The target was diphthamide biosynthesis protein 3 from Piroplasmida.

Target sequence: MSTTLTNTESRLDYSTEIINEVGLAGFNDQLVYEIVKLSDCEYDSETETFYYLCPCGDIFELFLEDLLKGNNVAECPSCSLRIKIDLKPGDLDEYVQMRN

Starting nanobody (VHH), numbered sequentially along the chain: QWQLVESGGGLVQAGGSLRLSCTASGFTSKILFMGWYRQTAGNEREWVAWIDTKGRTNYADSVKGRFTISRDNAKNTVYLQMNSLKPEDTAVYYCAAIAYDREERYIPEYWGQGTPVTVSS

Structure prediction before any mutation:
């Protein structure tokens, strides 16, 4: 545990130079705390929802339906950290097949 | 009906160690997370640690490096190894679980009755 991820309160430095670089260089990657494999999430088939722990003690939630629409970012309800699910083609297929 | 049963609390001198355990039974849904909170008199419960079914863990800053959470999925049991205990760790420790409920919001937390830990100086 060499990285203390719970210490980061500021999400963006709003200085003019930093804001400009964020606008130019892959905006989504600079705004997320972690890129997460789908296989590392807990999945509940009743709600079709993926769960992942936040360093603050709360939990990220991502609905399968949102992932199918391409919405692969979740925000923690308590501390506003964000994660992005690293989806590869076919990753969602097994979960769609679980549907009855 | 569901149960969370804690054990392992007690009195220990500062610098000492305790191992808490909590066994879950009677849950009809998969327990996604198991963990621990603690509470001192007159204060709100404070989160201590969570563990998921894959062994991923998170800790409150106040216990990092001293406490270790682990889980035995076959026994539905979670453990909290508490090392280098300080008087400030004195609290009632509550087992907690997160499991889905079809009729409620899908992040209900379930709580045990608590096990007291006293760390004397």

All structures were computed, so every effect on binding is a prediction rather than a measurement.

## Variant 1: K54S

Much weaker binding was computed for K54S, in the binder's CDR2. The lysine had rested against target D40, hydrogen-bonded to the backbone of C41 and formed a salt bridge with E42. With serine, the nanobody could not be placed reliably on the target. A short, neutral side chain probably lacked both the reach and the charge for this acidic patch, and K54 was retained.

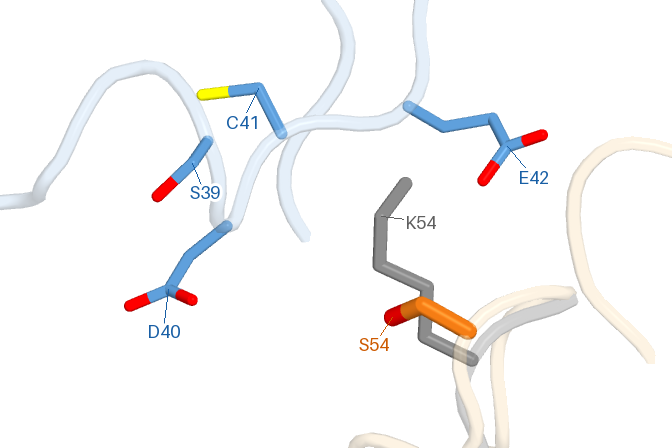
K54S beside target S39, D40, C41 and E42, with the old side chain in gray, the new one in orange and target residues in blue. In every panel, a dashed line is a polar contact in that particular model; the text counts only contacts that most of the models share.

## Variant 2: Y106F

For the CDR3 variant Y106F, the predicted affinity declined. Neither ring made a steady contact with the target, but removal of the hydroxyl was accompanied by loss of the salt bridge between binder R102 and target E46. The effect may have been indirect, through the shape of the loop. The mutation was discarded.

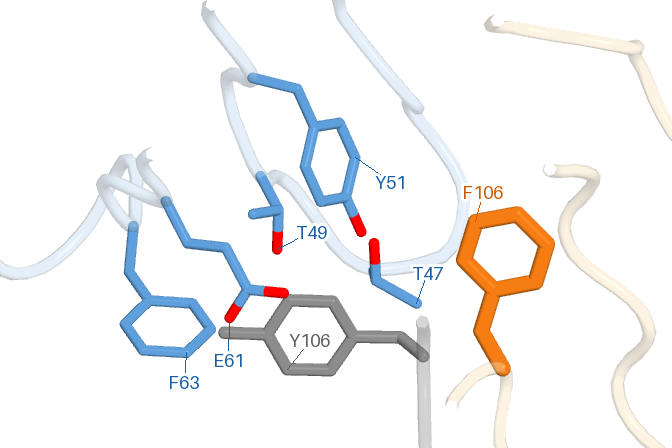
Y106F with target T47, T49, Y51, E61 and F63.

## Variant 3: F33I and R56N

Combining F33I in CDR1 with R56N in CDR2 was predicted to be highly detrimental to binding, relative to the parent sequence. Binder F33 had lain against target E42, Y51, L53 and I59, while binder R56 had formed a salt bridge with target D40. The double mutant had no dependable bound structure and was dropped. Because an aromatic ring and a positive charge disappeared together, this variant could not separate their effects.

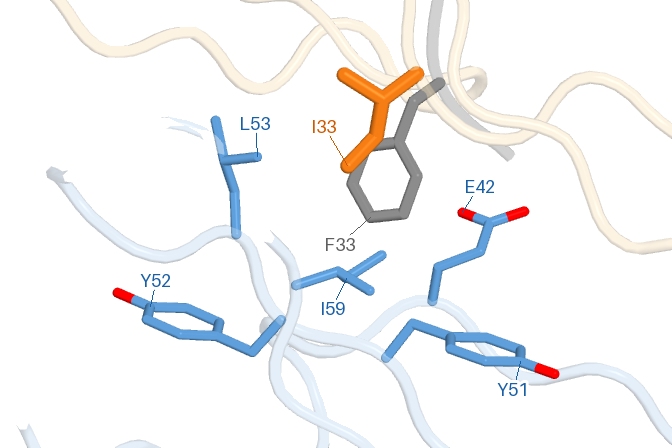
F33I, from the double mutant, with target E42, Y51, Y52, L53 and I59.

## Variant 4: F33I

Due to F33I alone, the modeled interaction was severely undermined. The binding orientation was again uncertain, although binder R56 was present. Isoleucine is hydrophobic, but it is smaller than phenylalanine and branched, so it probably could not cover the surface around target Y51 and L53 as the flat ring had. The starting design remained the parent sequence.

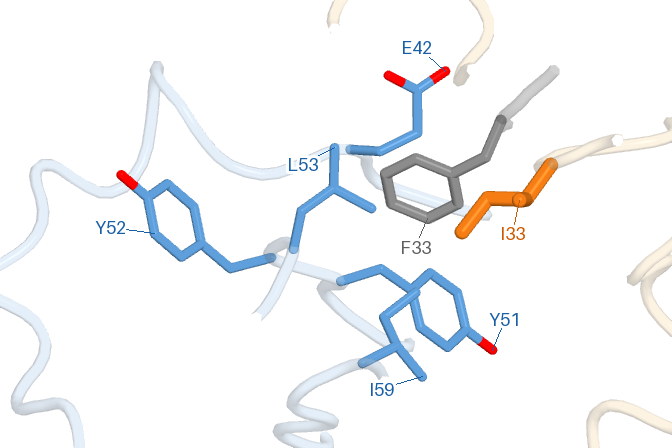
F33I with target E42, Y51, Y52, L53 and I59.

## Variant 5: Y106E

Tighter binding was computed for Y106E in CDR3. Like tyrosine, glutamate made no steady contact with the target, so the contacts did not explain the gain. Taken with Y106F, the result suggested that this position preferred a polar group at the tip of its side chain. Y106E entered the parent sequence.

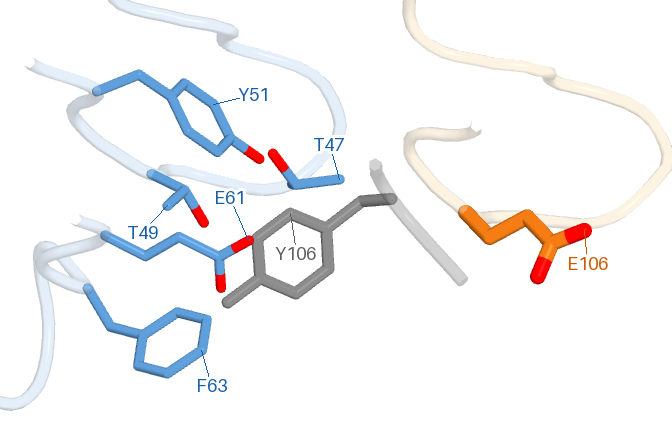
Y106E with target T47, T49, Y51, E61 and F63.

## Variant 6: N58A

For the CDR2 variant N58A, the predicted affinity improved. Asparagine had leaned on target L53 and hydrogen-bonded to the backbone of C54, whereas alanine only grazed them. Binder R102 also lost its packing against target E46. Lost contacts did not account for an improvement, but a polar amide must shed water to enter an interface, and its hydrogen bond may not have repaid that cost. N58A was carried forward with Y106E.

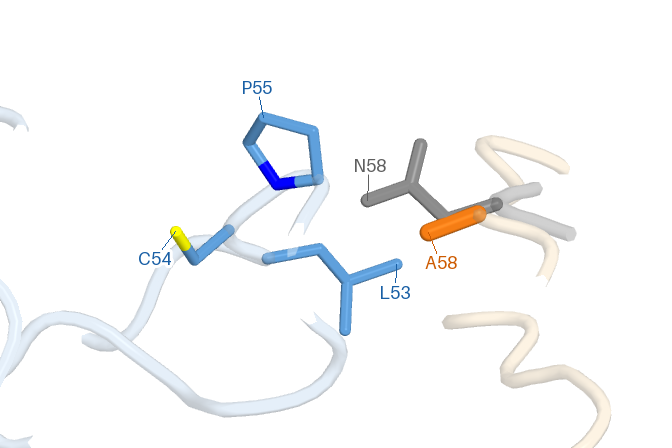
N58A with target L53, C54 and P55.

## Variant 7: T53K and I107H

T53K in CDR2, together with I107H in CDR3, was expected to harm binding greatly. Binder T53 had nestled against target E42 and hydrogen-bonded to it through both backbone and side chain. Lysine, despite its complementary charge, kept only the backbone bond. Binder I107 had contacted target D44, T47 and Y51 in the parent sequence, but histidine found no lasting partner.

Binder K30 also lost its salt bridge to target E42, and binder Y100 its contact with target T47. Neither mutation could be blamed individually, and both were discarded.

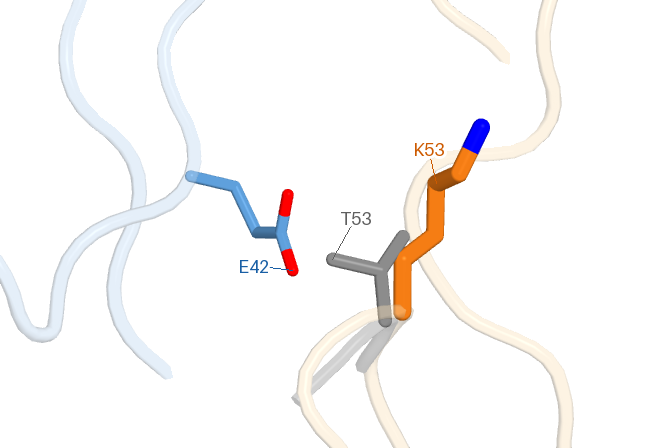
T53K with target E42.

## Variant 8: I107T

The modeled interaction was essentially undisturbed by I107T. The smaller threonine only brushed target D44, T47 and Y51, where isoleucine had packed. Close packing by this CDR3 residue therefore seemed to contribute little. With no clear gain, the parent sequence kept I107.

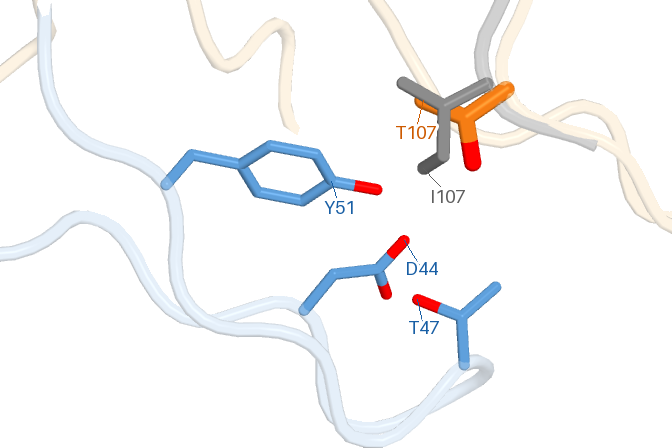
I107T with target D44, T47 and Y51.

## Variant 9: T53Y

Computed binding was far weaker with T53Y in CDR2. Threonine had fitted closely against target E42, whereas the tyrosine variant gave no trustworthy complex. Both residues carry a hydroxyl, but tyrosine holds it at the end of a bulky ring, probably too far out to reproduce the side-chain hydrogen bond. T53 was retained.

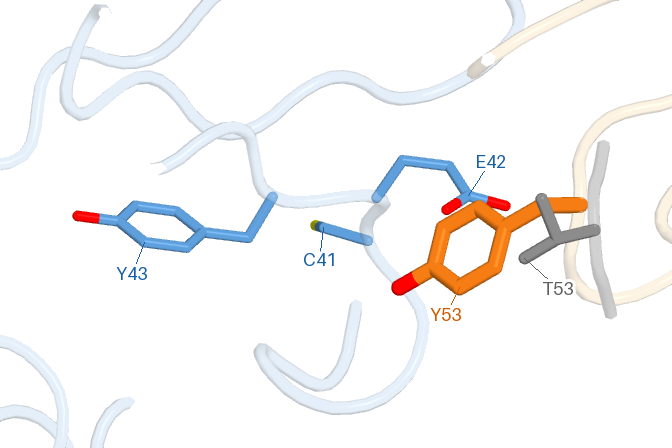
T53Y, laid onto the pose of the parent sequence, with target C41, E42 and Y43.

## Variant 10: L32W

For the CDR1 variant L32W, the predicted affinity fell sharply. Leucine had contacted target E42 and Y51, and tryptophan extended this footprint to Y43 and D44. Elsewhere, binder R56 exchanged its packing and salt bridge with target D40 for a hydrogen bond to target Y52, and binder I107 lost touch with target D44. The large indole may have forced its neighbors into a poorer fit even as it covered more surface. The mutation was rejected.

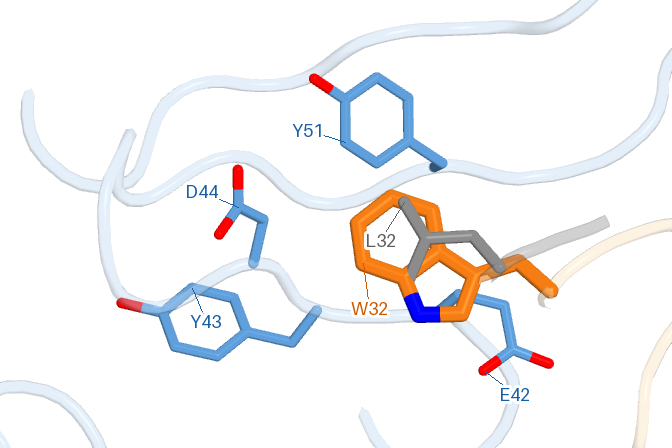
L32W with target E42, Y43, D44 and Y51.

## Variant 11: F33I with N58A and Y106E present

Relative to the parent sequence, which now carried N58A and Y106E, F33I was predicted to be strongly detrimental. This time the contacts could be examined. Isoleucine still reached target L53 and I59, but no longer E42 or Y51. Binder K30 lost its salt bridge to target E42, and a new hydrogen bond to that glutamate from the backbone of binder K54 evidently did not compensate. The ring's value seemed to lie in spanning the whole patch, and F33 stayed.

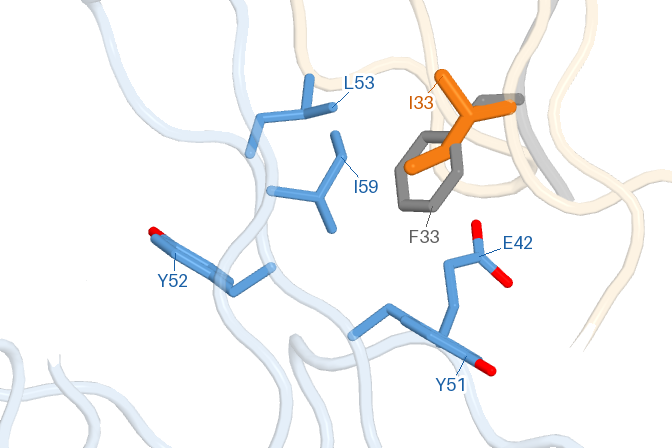
F33I with target E42, Y51, Y52, L53 and I59.

## Variant 12: W50L

W50L in CDR2 left the modeled interaction about as strong as before. Leucine preserved the packing against target L53 and G57 but could not replace the tryptophan's hydrogen bond to the G57 backbone. Meanwhile, binder A58 settled against target L53. Either the hydrogen bond was worth little or the added packing offset its loss. The parent sequence kept W50.

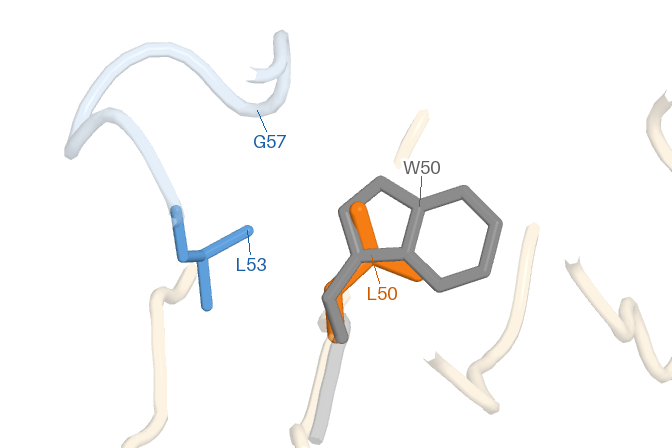
W50L with target L53 and G57.

## Variant 13: F33I and I107D

Much weaker binding was computed for F33I combined with I107D. Binder I33 again reached only target L53 and I59, while binder D107 made no stable contact, perhaps because it was repelled by target D44. The links from binder K30 to target E42 and from binder Y100 to target T47 also disappeared. F33I had been very damaging by itself, so the aspartate's share remained unknown. Neither mutation was kept.

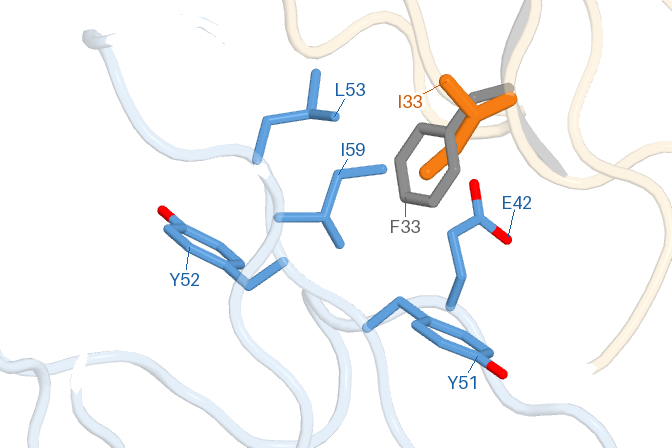
F33I, from the double mutant, with target E42, Y51, Y52, L53 and I59.

## Variant 14: A58V and P108A

With A58V in CDR2 and P108A in CDR3, the predicted affinity rose. Where alanine had only skimmed the surface, valine packed against target L53 and P55. Binder position 108 made no steady contact before or after. Binder R56 left target D40, forming a salt bridge with target E34 and hydrogen bonds to Y52 and the backbone of L53, while binder I107 lost its contact with target D44.

A better hydrophobic fit at position 58 was a plausible cause, but the repositioned arginine or a CDR3 freed of its proline could also have contributed. Both mutations entered the parent sequence.

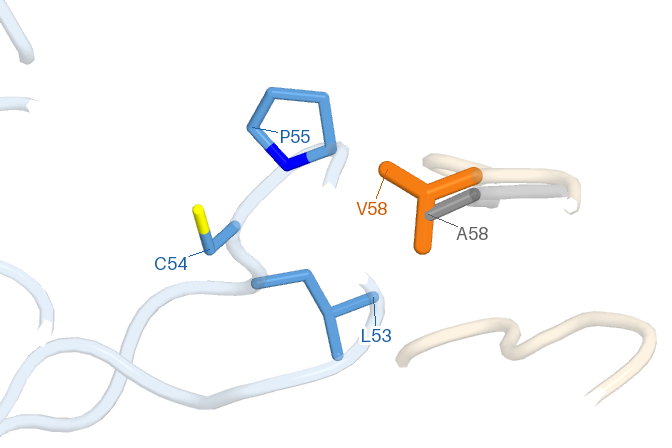
A58V with target L53, C54 and P55.

## Variant 15: R102N

R102N in CDR3 was predicted to be roughly neutral for binding. Arginine had formed a salt bridge with target E46, and asparagine made no lasting contact. Salt bridges exposed to water often contribute little, which may have been the case here. The result also made loss of this bridge an unlikely sole explanation for Y106F. The mutation was not adopted.

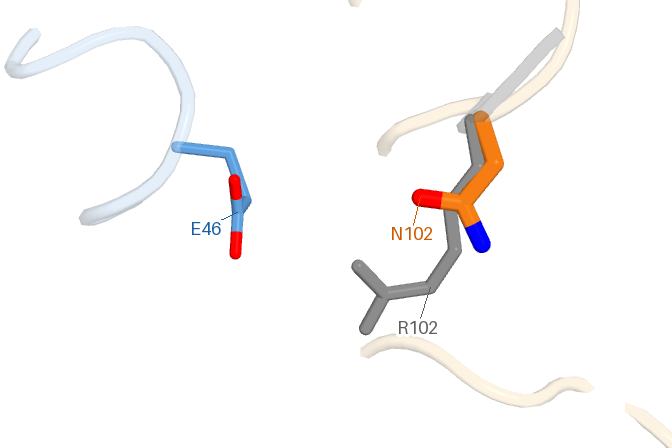
R102N with target E46.

## Variant 16: D101N

For the CDR3 variant D101N, the computed affinity held steady. Neither aspartate nor asparagine consistently touched the target. Removing a negative charge can help against an acidic partner, but this one was probably too distant to matter. The parent sequence was unchanged.

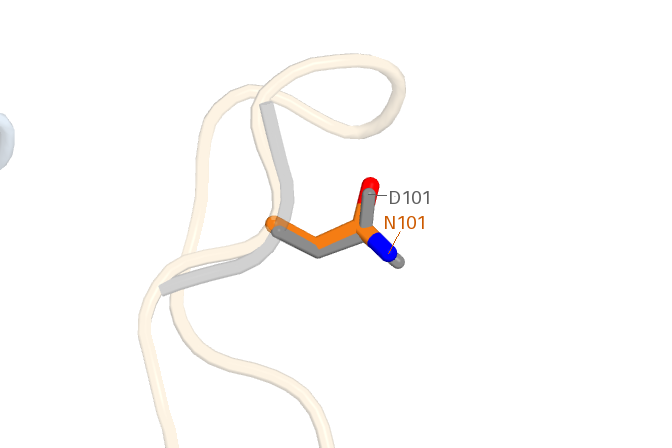
D101N, with no target residue near enough to be drawn.

## Variant 17: F33K

Due to F33K in CDR1, the modeled interaction was greatly weakened. Phenylalanine had covered target E42, Y51, L53 and I59, whereas the lysine variant had no well-defined binding mode. Although lysine could in principle pair with target E42, a flexible, charged chain was probably a poor match for the rest of this largely hydrophobic patch. F33 was retained.

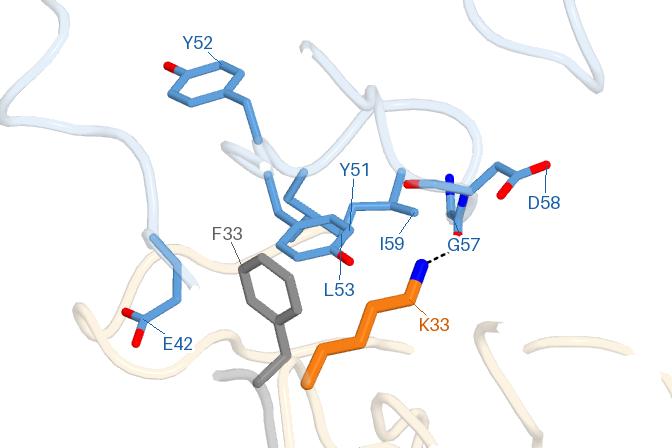
F33K with target residues including E42, Y51, L53, D58 and I59.

## The final design

The best design carried N58V, Y106E and P108A, and was predicted to bind far better than the starting nanobody, with a confidently modeled interface.

Final sequence: QWQLVESGGGLVQAGGSLRLSCTASGFTSKILFMGWYRQTAGNEREWVAWIDTKGRTVYADSVKGRFTISRDNAKNTVYLQMNSLKPEDTAVYYCAAIAYDREEREIAEYWGQGTPVTVSS

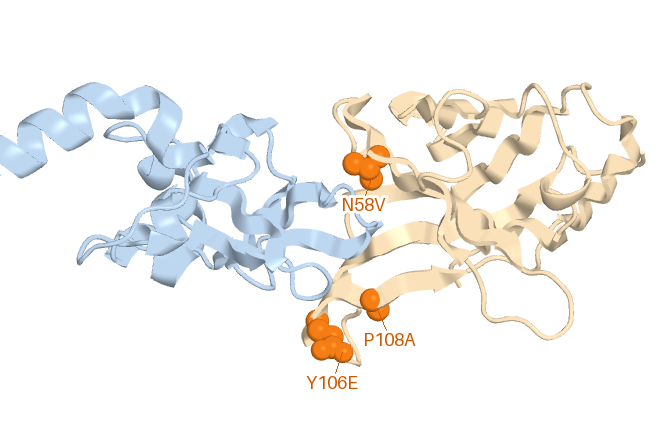
The final complex, with the target in pale blue, the binder in pale orange and the side chains that differ from the start as orange spheres.

The predictions favored a binder that covered the target's hydrophobic Y51, L53 and I59 while supplying polar partners to the neighboring E42. On the binder, this meant an aromatic ring at F33, a small hydrogen-bonding side chain at T53 and a long, positive one at K54. Binder K30 also paired with target E42, and W47, I98 and Y100 added packing, although these positions were never mutated.

The predicted gains came with a small nonpolar residue at binder position 58, best as valine alongside P108A, and with glutamate at 106, outside the steady contacts. Binder positions 50, 101, 102 and 107 each tolerated a substitution, so some visible hydrogen bonds and salt bridges appeared dispensable. The models argued against bulky rings at binder positions 32 and 53, serine at 54, phenylalanine at 106 and, most consistently, trading the ring of F33 for a branched or charged side chain.